Dressing one face of CutA: a walk through a small helical binder

The surface we look at today is a patch of helices and connecting loops on CutA, the divalent cation tolerance protein from Pseudomonadota. It is a mixed patch. Acidic side chains lie close to basic ones, a few small and nonpolar residues sit between them, and some of the backbone in the loops is open to hydrogen bonding. A binder here has to satisfy charge, polarity and greasy contact within a small area.

Our binder is a minibinder, a short chain folded into three helices. The first two helices, and the loops that follow them, supply the contacts. Everything I describe, structures and outcomes alike, is computed by a structural model: likely, but never checked by measurement.

The target chain reads: MSSPILVLTTFPDIDTAQRMSREMVQAKLAACVNIAAAGQSIYMWEGKIFQETEHIAIIKTTDKCYPELESYIKTQHPYELPEIISTPITNGSKDYLDWLMNDLTNELTTKTTS

The starting binder reads: SKEREKAEKKMEALTRVAKRMLRNGFSEELVRERLLRAAEKQPEQFVELAENLEEILQYLVEEVREEQAQ

Backbone model:
Amino acid sequence: MSSPILVLTTFPDIDTAQRMSREMVQAKLAACVNIAAAGQSIYMWEGKIFQETEHIAIIKTTDKCYPELESYIKTQHPYELPEIISTPITNGSKDYLDWLMNDLTNELTTKTTS
Amino acid sequence: SKEREKAEKKMEALTRVAKRMLRNGFSEELVRERLLRAAEKQPEQFVELAENLEEILQYLVEEVREEQAQ
């Protein structure tokens, strides 16, 4: 049984975010991707504060899709070490979560060898 | 070894991505580009892919065609 999750990543520009998100949805790696307007990422690295402009992407998918989603992002993302983190969706409206699971479950029920 | 086993698992995951793309209407040419990009970005993980890309792609295309014919 698959479980719904959110996966977060960031993109350096809107064109990359849109292209990769469109591909993730078309390939049934995600049911939906929300792309935020440009924001700021602030972090400490080697004792210095860095600030970058990025777009957060919120990816709605399942734990069963996660290995393939991670593979897609790692291999296609312009960053060498892209942010890819996930969290379970612990609660949500039943109709919405049923839609999310059904959309991706249909892909999982097509005869794919794993 | 653990390193060989990890590389095999990563290749299996990428293979499933490529098949998903083919099943969902991505052109063979676009899938080829995405496989090439993966091999270029992670050459140590995808050595077999880099050496045999066209053979692997044609195998996946045929596998998806057989799945969709049934």

On the target, keep in mind the acids Glu23, Glu68 and Glu107, the bases Arg19, Lys28 and Lys74, and the run from Ser71 to Tyr79, where a helix gives way to a loop. On the binder, helix 1 lies over Glu68, Tyr72 and the Ala27 to Leu29 stretch, while helix 2 faces Lys74, Thr75 and Gln76. Each candidate is one swap on the reference, meaning the best design so far.

We begin in the loop after helix 1, with phenylalanine 26 to leucine. In the reference, Phe26 packs against the target's Glu23, Gln26 and Ala27. The candidate is about as likely to bind, by the model, and the reference keeps Phe26. Leu26 touches only the target's Gln26, while the neighboring Asn24 trades its backbone hydrogen bond to Gln26 for a side-chain one to the backbone of Ala27. Perhaps a nonpolar side chain is enough here, with or without the ring.

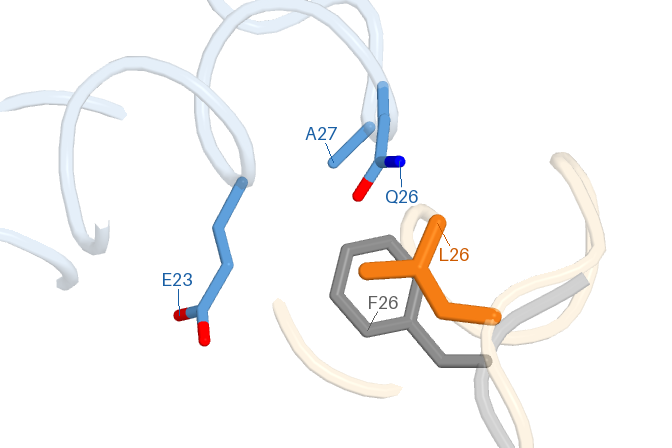
Close-up of phenylalanine 26 to leucine, old side chain gray and new one orange, with the target's Glu23, Gln26 and Ala27 in blue. Only one of the repeated predictions is pictured each time, with dashes for its possible hydrogen bonds; the discussion ignores those that don't recur across predictions.

Next, on helix 2, comes alanine 38 to isoleucine. Ala38 is a small residue resting against the target's Thr75. By the model, this candidate is much less likely to bind, and the reference stands. The model cannot settle on how the Ile38 version sits against the target, so there are no new contacts to read. The likely reason is size: a bulkier side chain may not fit where alanine does.

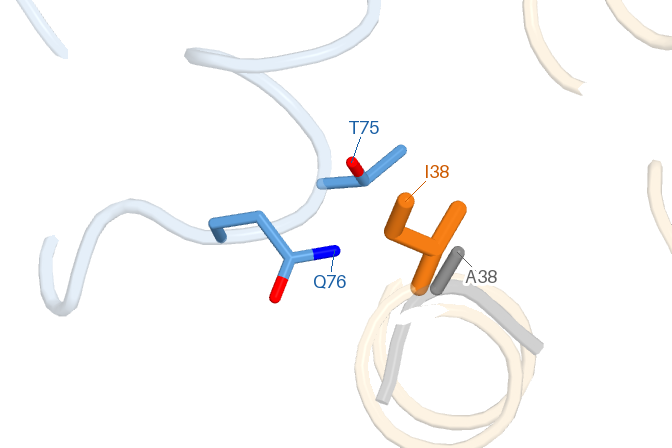
Close-up of alanine 38 to isoleucine, the variant laid onto the earlier design's pose, with the target's Thr75 and Gln76.

Staying on helix 2, we take arginine 34 to asparagine. Arg34 forms a salt bridge with the target's Glu23, but it also sits near Arg19, a like charge. It packs on Gln76 and bonds to it through its own backbone. The model calls this candidate more likely to bind, so Asn34 enters the reference. Asn34 keeps both contacts with Gln76 and gives up the salt bridge. Nearby, Arg20 gains a hydrogen bond to the backbone of Ala27, and Met21 now packs on Tyr72. Relief from the repulsion with Arg19 may outweigh the lost salt bridge.

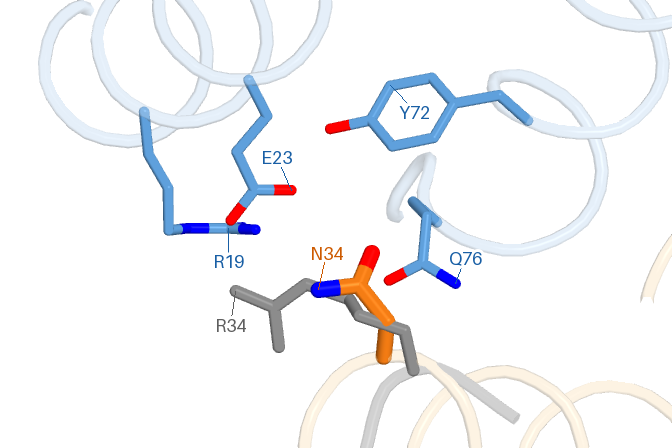
Close-up of arginine 34 to asparagine, with the target's Arg19, Glu23, Tyr72 and Gln76.

Now a residue that makes no steady contact with the target: leucine 30 to phenylalanine, near the start of helix 2. This one is less likely to bind, by the model, and Leu30 stays. Phe30 does reach the target, packing on Glu23. Meanwhile Arg20 loses its bond to the backbone of Ala27, and Asn24 loses its backbone bond to Gln26. A large aromatic side chain against an acid is a poor trade, it seems, if it unsettles those polar contacts.

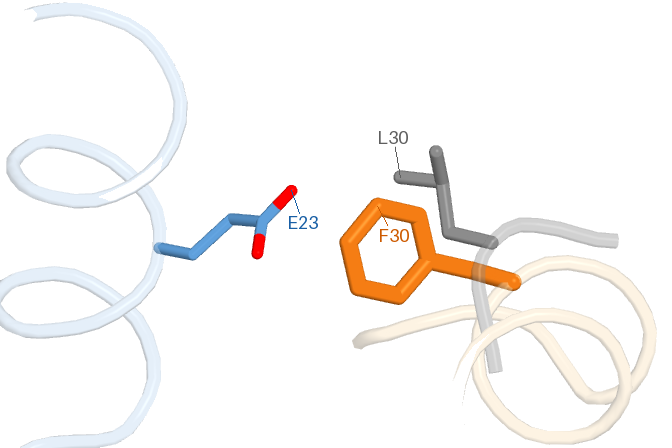
Close-up of leucine 30 to phenylalanine, with the target's Glu23.

Further along helix 2, the swap is arginine 37 to glutamine. Arg37 packs on the target's Gln76 and hydrogen-bonds to its side chain, with the like charge of Arg19 close by. Judged by the model, the candidate is less likely to bind, and the reference is unchanged. Gln37 still packs on Gln76 but no longer bonds to it, and Arg20 again loses the backbone of Ala27. The positive charge at 37 may be useful despite Arg19, though the contacts show no acidic partner for it.

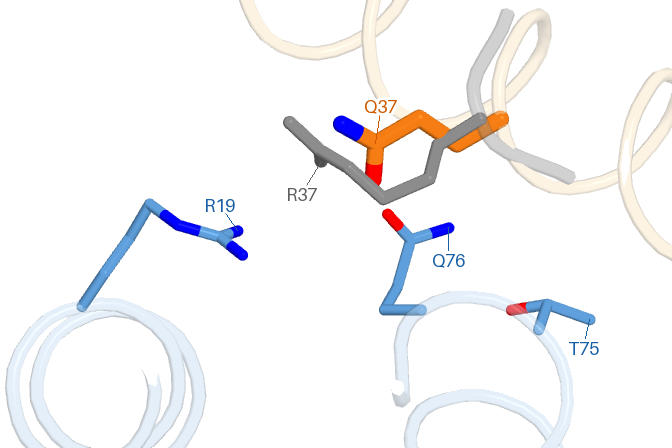
Close-up of arginine 37 to glutamine, with the target's Arg19, Thr75 and Gln76.

Back on helix 1, we try arginine 20 to isoleucine. Arg20 is a busy residue: a salt bridge with the target's Glu68, hydrogen bonds to the backbone of Ala27 and Lys28, and packing on Leu29 and Glu107. The model finds this candidate less likely to bind, so Arg20 stays. Ile20 packs on Ala27, Leu29 and Glu68, but it can replace neither the salt bridge nor the hydrogen bonds. Beside two acids, losing the positive charge is the probable cost.

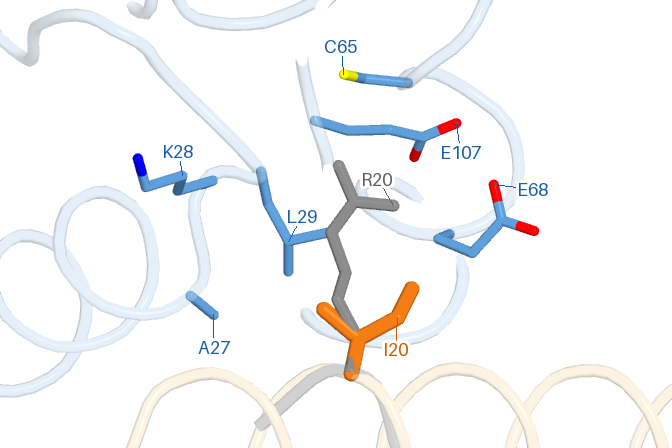
Close-up of arginine 20 to isoleucine, with the target's Ala27, Lys28, Leu29, Cys65, Glu68 and Glu107.

We return to position 37, this time with arginine 37 to tyrosine. The old residue is the same Arg37, packed on and bonded to Gln76 near Arg19. Once more the candidate is less likely to bind, by the model, and is set aside. Tyr37 keeps the packing on Gln76 but not the hydrogen bond. Around it, Gln42 gains a bond to the backbone of Lys74, while Met21 leaves Tyr72 and Lys41 no longer packs on Thr75. As with glutamine, the missing positive charge is a plausible cause.

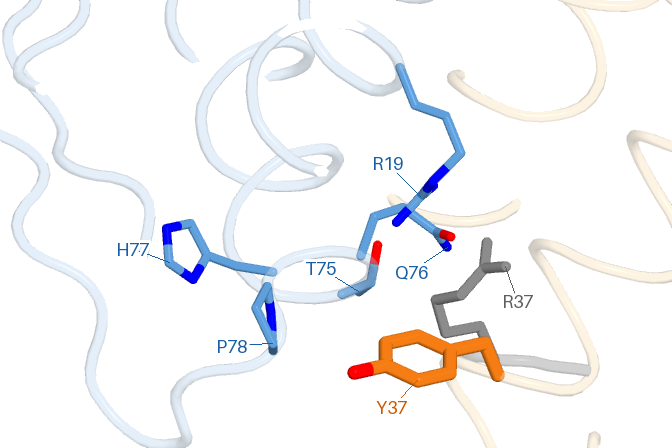
Close-up of arginine 37 to tyrosine, with the target's Arg19, Thr75, Gln76, His77 and Pro78.

Helix 1 again, and leucine 14 to aspartate. Leu14 is a nonpolar side chain packed on the target's Thr75. With this swap the design becomes much less likely to bind, by the model, and Leu14 remains. Asp14 hydrogen-bonds to Ser71, and Lys10 and Glu33 pick up polar contacts of their own. Against that, Met21 leaves Tyr72, Arg20 loses the backbone of Ala27, and Asn34 loses its backbone bond to Gln76. The likely problem is a charged group where a greasy one belongs.

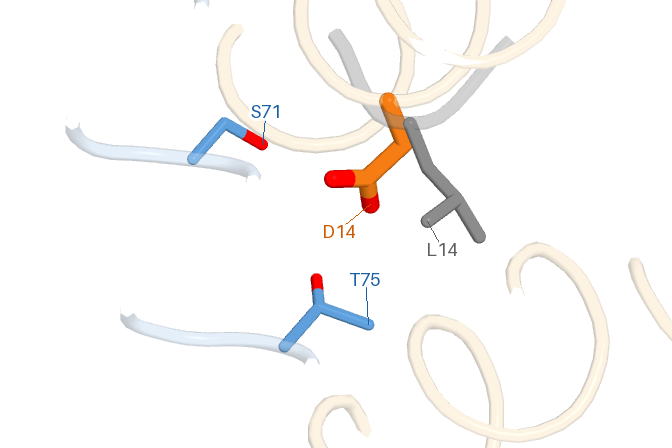
Close-up of leucine 14 to aspartate, with the target's Ser71 and Thr75.

Right beside it is alanine 13 to lysine. Ala13 only grazes the target's Ser71. The model sees no real difference in how likely this candidate is to bind, and the reference keeps Ala13. Lys13 brushes Pro67 and Ser71 without settling on either. A long charged chain that finds no firm partner would be expected to change little.

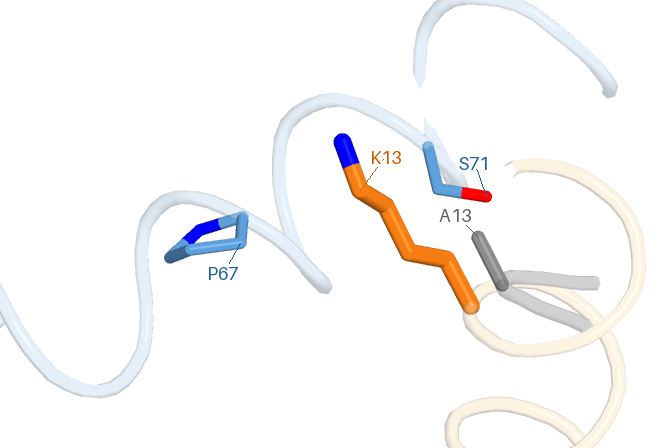
Close-up of alanine 13 to lysine, with the target's Pro67 and Ser71.

Toward the end of helix 1, consider asparagine 24 to tyrosine. Asn24 bonds through its own backbone to the target's Gln26, and through its side chain to the backbone of Ala27 and to Glu107, while packing on Ala27. The tyrosine version is less likely to bind, by the model, so Asn24 holds its place. Tyr24 packs on Ala27 and Lys28, but all of those hydrogen bonds are gone, and Met21 drops its contact with Tyr72. Here a small polar side chain seems to do more than a large aromatic one.

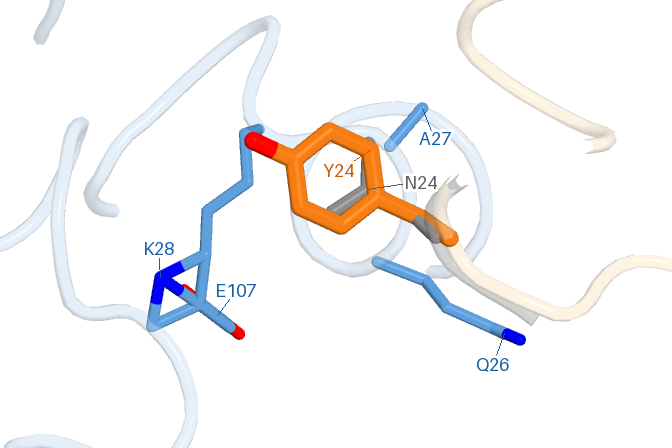
Close-up of asparagine 24 to tyrosine, with the target's Gln26, Ala27, Lys28 and Glu107.

Methionine 11 to leucine is a swap on helix 1 at a residue with no steady target contact. By the model it is neither more nor less likely to bind, to any clear degree, and Met11 stays. Leu11 makes no steady contact either. One nonpolar side chain replaces another away from the interface, which fits a flat result.

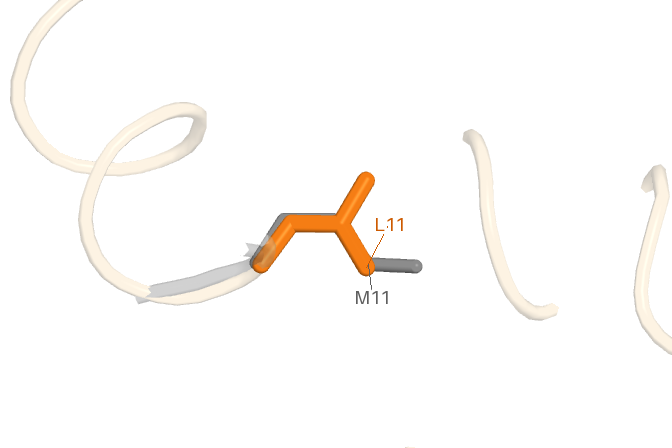
Close-up of methionine 11 to leucine, with no target residue close enough to be drawn.

Position 14 comes up again, now with leucine 14 to histidine. The reference residue is still Leu14, packed on Thr75. The model rates this candidate much less likely to bind, and it is not carried forward. His14 keeps the packing on Thr75 and even adds a hydrogen bond to Ser71, but Met21 loses Tyr72. As with aspartate, polarity at a greasy position is the likeliest fault.

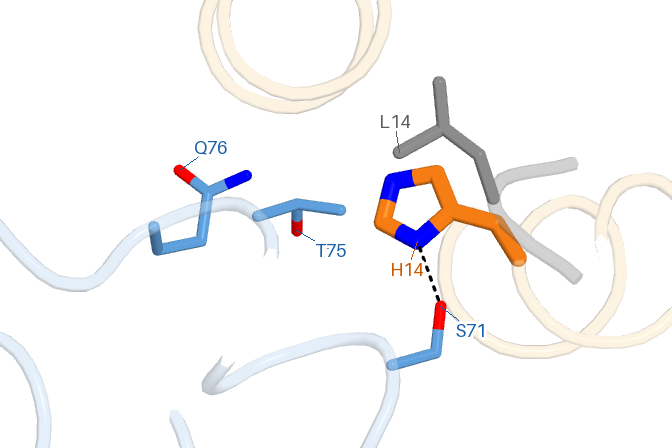
Close-up of leucine 14 to histidine, with the target's Ser71, Thr75 and Gln76.

We also revisit position 13, with alanine 13 to isoleucine. Ala13, remember, barely meets Ser71. This candidate is more likely to bind, by the model, and Ile13 joins Asn34 in the reference. Ile13 packs on the target's Pro67 and Glu68, although Arg20 gives up its bond to the backbone of Ala27. Added nonpolar surface against Pro67 is the probable gain, something lysine does not supply.

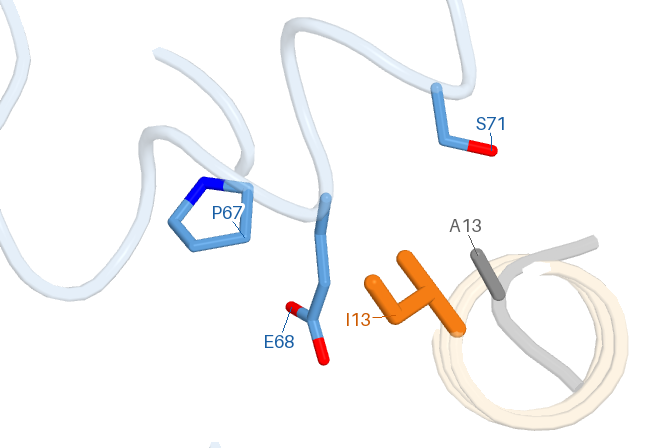
Close-up of alanine 13 to isoleucine, with the target's Pro67, Glu68 and Ser71.

On helix 2, arginine 37 to lysine keeps the charge but changes the group that carries it. Arg37 still packs on and bonds to Gln76, close to Arg19. By the model, the two versions are about equally likely to bind, and the reference keeps arginine. Lys37 packs on Gln76 without the hydrogen bond and remains near Arg19. So the charge may matter more at this position than that particular bond.

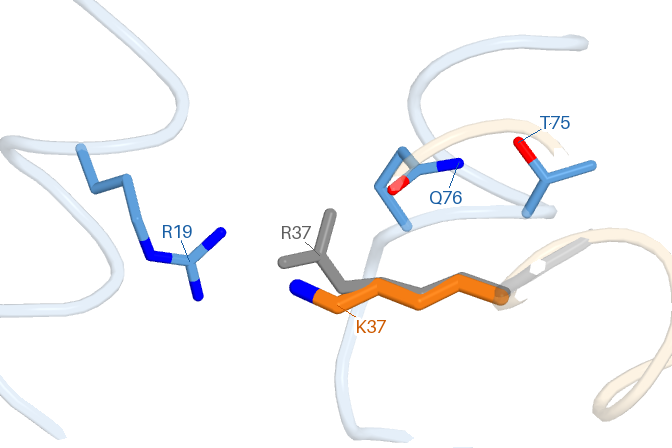
Close-up of arginine 37 to lysine, with the target's Arg19, Thr75 and Gln76.

Far from the target, on helix 3, we have glutamine 68 to arginine. Gln68 makes no steady contact with CutA. The candidate's likelihood of binding is essentially unchanged, by the model, and Gln68 stays. Arg68 touches nothing on the target either, so a small effect is no surprise.

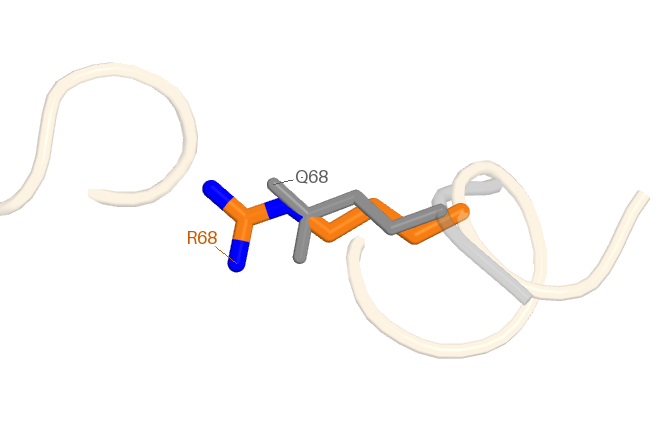
Close-up of glutamine 68 to arginine, with no target residue close enough to be drawn.

Alanine 38 to proline takes us back to the small residue on helix 2 that packs on Thr75. By the model, the design is now much less likely to bind, and Ala38 is kept. Pro38 still packs on Thr75, but Lys41 loses its bond to the backbone of Lys74 and Met21 leaves Tyr72. Proline fits poorly inside a helix, so a disturbed helix 2 is a reasonable suspect.

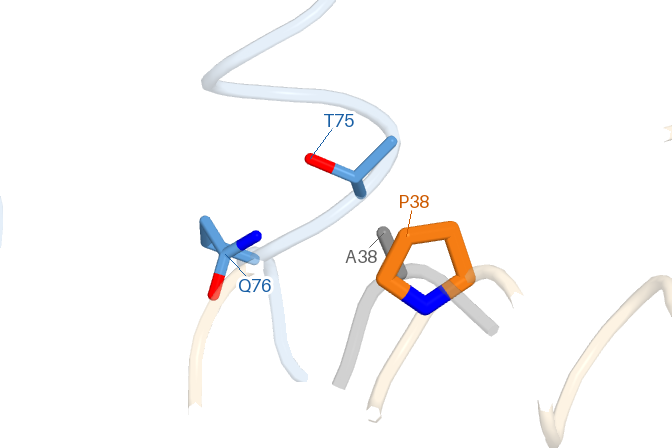
Close-up of alanine 38 to proline, with the target's Thr75 and Gln76.

In the middle of helix 1, valine 17 to arginine replaces a nonpolar residue that packs on the target's Glu68. The result is much less likely to bind, by the model, and Val17 stays. Yet Arg17 gains contacts: it packs on Leu29, Glu68, Ser71 and Tyr72, and hydrogen-bonds to Ser71 and Thr75. Only Met21's contact with Tyr72 is lost. These contacts do not explain so large a drop; a long charged chain may simply be too much for this spot.

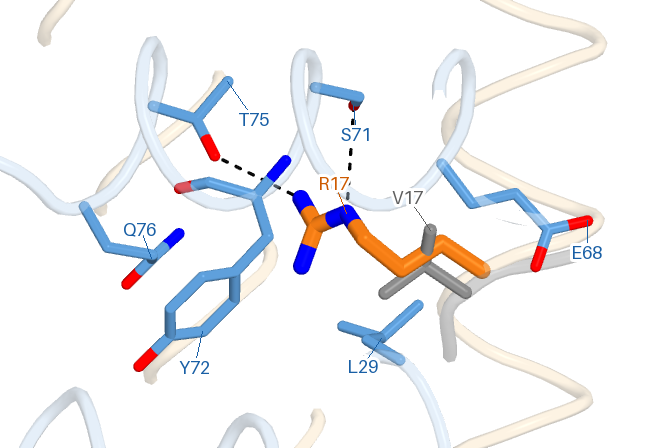
Close-up of valine 17 to arginine, with the target's Leu29, Glu68, Ser71, Tyr72, Thr75 and Gln76.

Its neighbor gives us arginine 16 to asparagine. Arg16 packs on the target's Glu68 and forms a salt bridge with it. The model puts this candidate level with the reference in likelihood of binding, and Arg16 is retained. Asn16 only skims Glu68, and the salt bridge is gone. Since Arg20 also pairs with Glu68, the second charge may be largely redundant.

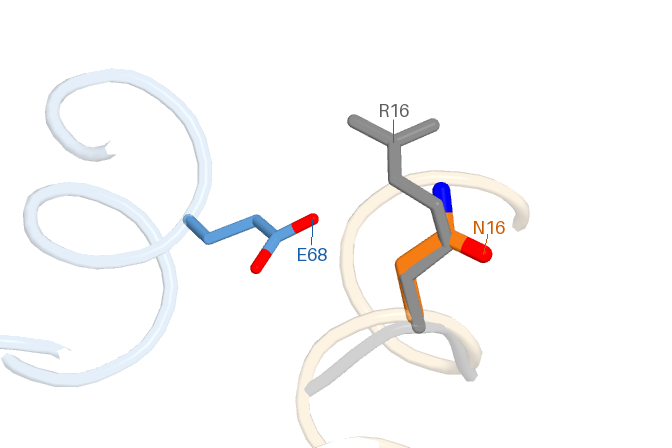
Close-up of arginine 16 to asparagine, with the target's Glu68.

On helix 2, lysine 41 to glutamine alters a residue that hydrogen-bonds to the backbone of the target's Lys74, His77 and Tyr79, and packs on Lys74 and Thr75. The candidate is less likely to bind, by the model, so Lys41 stays. Gln41 keeps only the bond to the backbone of His77. Its shorter side chain probably cannot span the same stretch of loop.

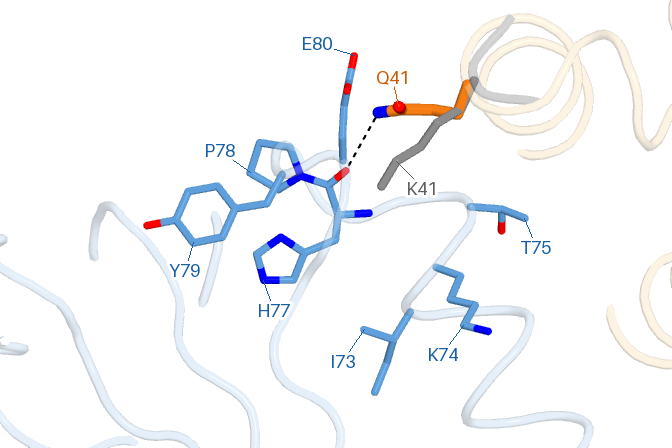
Close-up of lysine 41 to glutamine, with the target's Ile73, Lys74, Thr75, His77, Pro78, Tyr79 and Glu80.

That leaves the best design as the starting binder with two swaps, arginine 34 to asparagine and alanine 13 to isoleucine. By the model, it is more likely to bind than the start.

The final binder reads: SKEREKAEKKMEILTRVAKRMLRNGFSEELVRENLLRAAEKQPEQFVELAENLEEILQYLVEEVREEQAQ

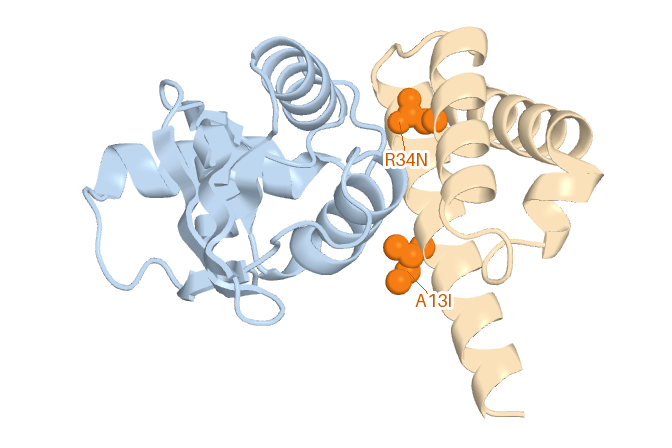
The whole final complex, target pale blue and binder pale orange, with the side chains that differ from the start, Ile13 and Asn34, as orange spheres.

So what does this face of CutA want from a binder? On helix 1, the predictions favor nonpolar side chains at 13, 14 and 17: isoleucine at 13 to meet Pro67 and Glu68, leucine at 14 beside Thr75, and valine at 17 against Glu68. Avoid aspartate or histidine at 14 and arginine at 17, even when they add hydrogen bonds. At 20, keep arginine for Glu68 and the loop backbone; the charge at 16 looks optional. At 24, favor asparagine over a bulky ring. Position 26 accepts phenylalanine or leucine.

On helix 2, keep 38 as alanine, since both a bulkier residue and proline fare badly. At 37, favor a positive charge, arginine or lysine, though the contacts leave its role unclear. At 34, close to Arg19, prefer asparagine to arginine. At 41, keep the long reach of lysine along the backbone from Lys74 to Tyr79. And leave 30 as leucine, because a residue without a steady target contact can still matter. More contacts alone are no guarantee: in these predictions, the right kind of side chain in each place counts for more.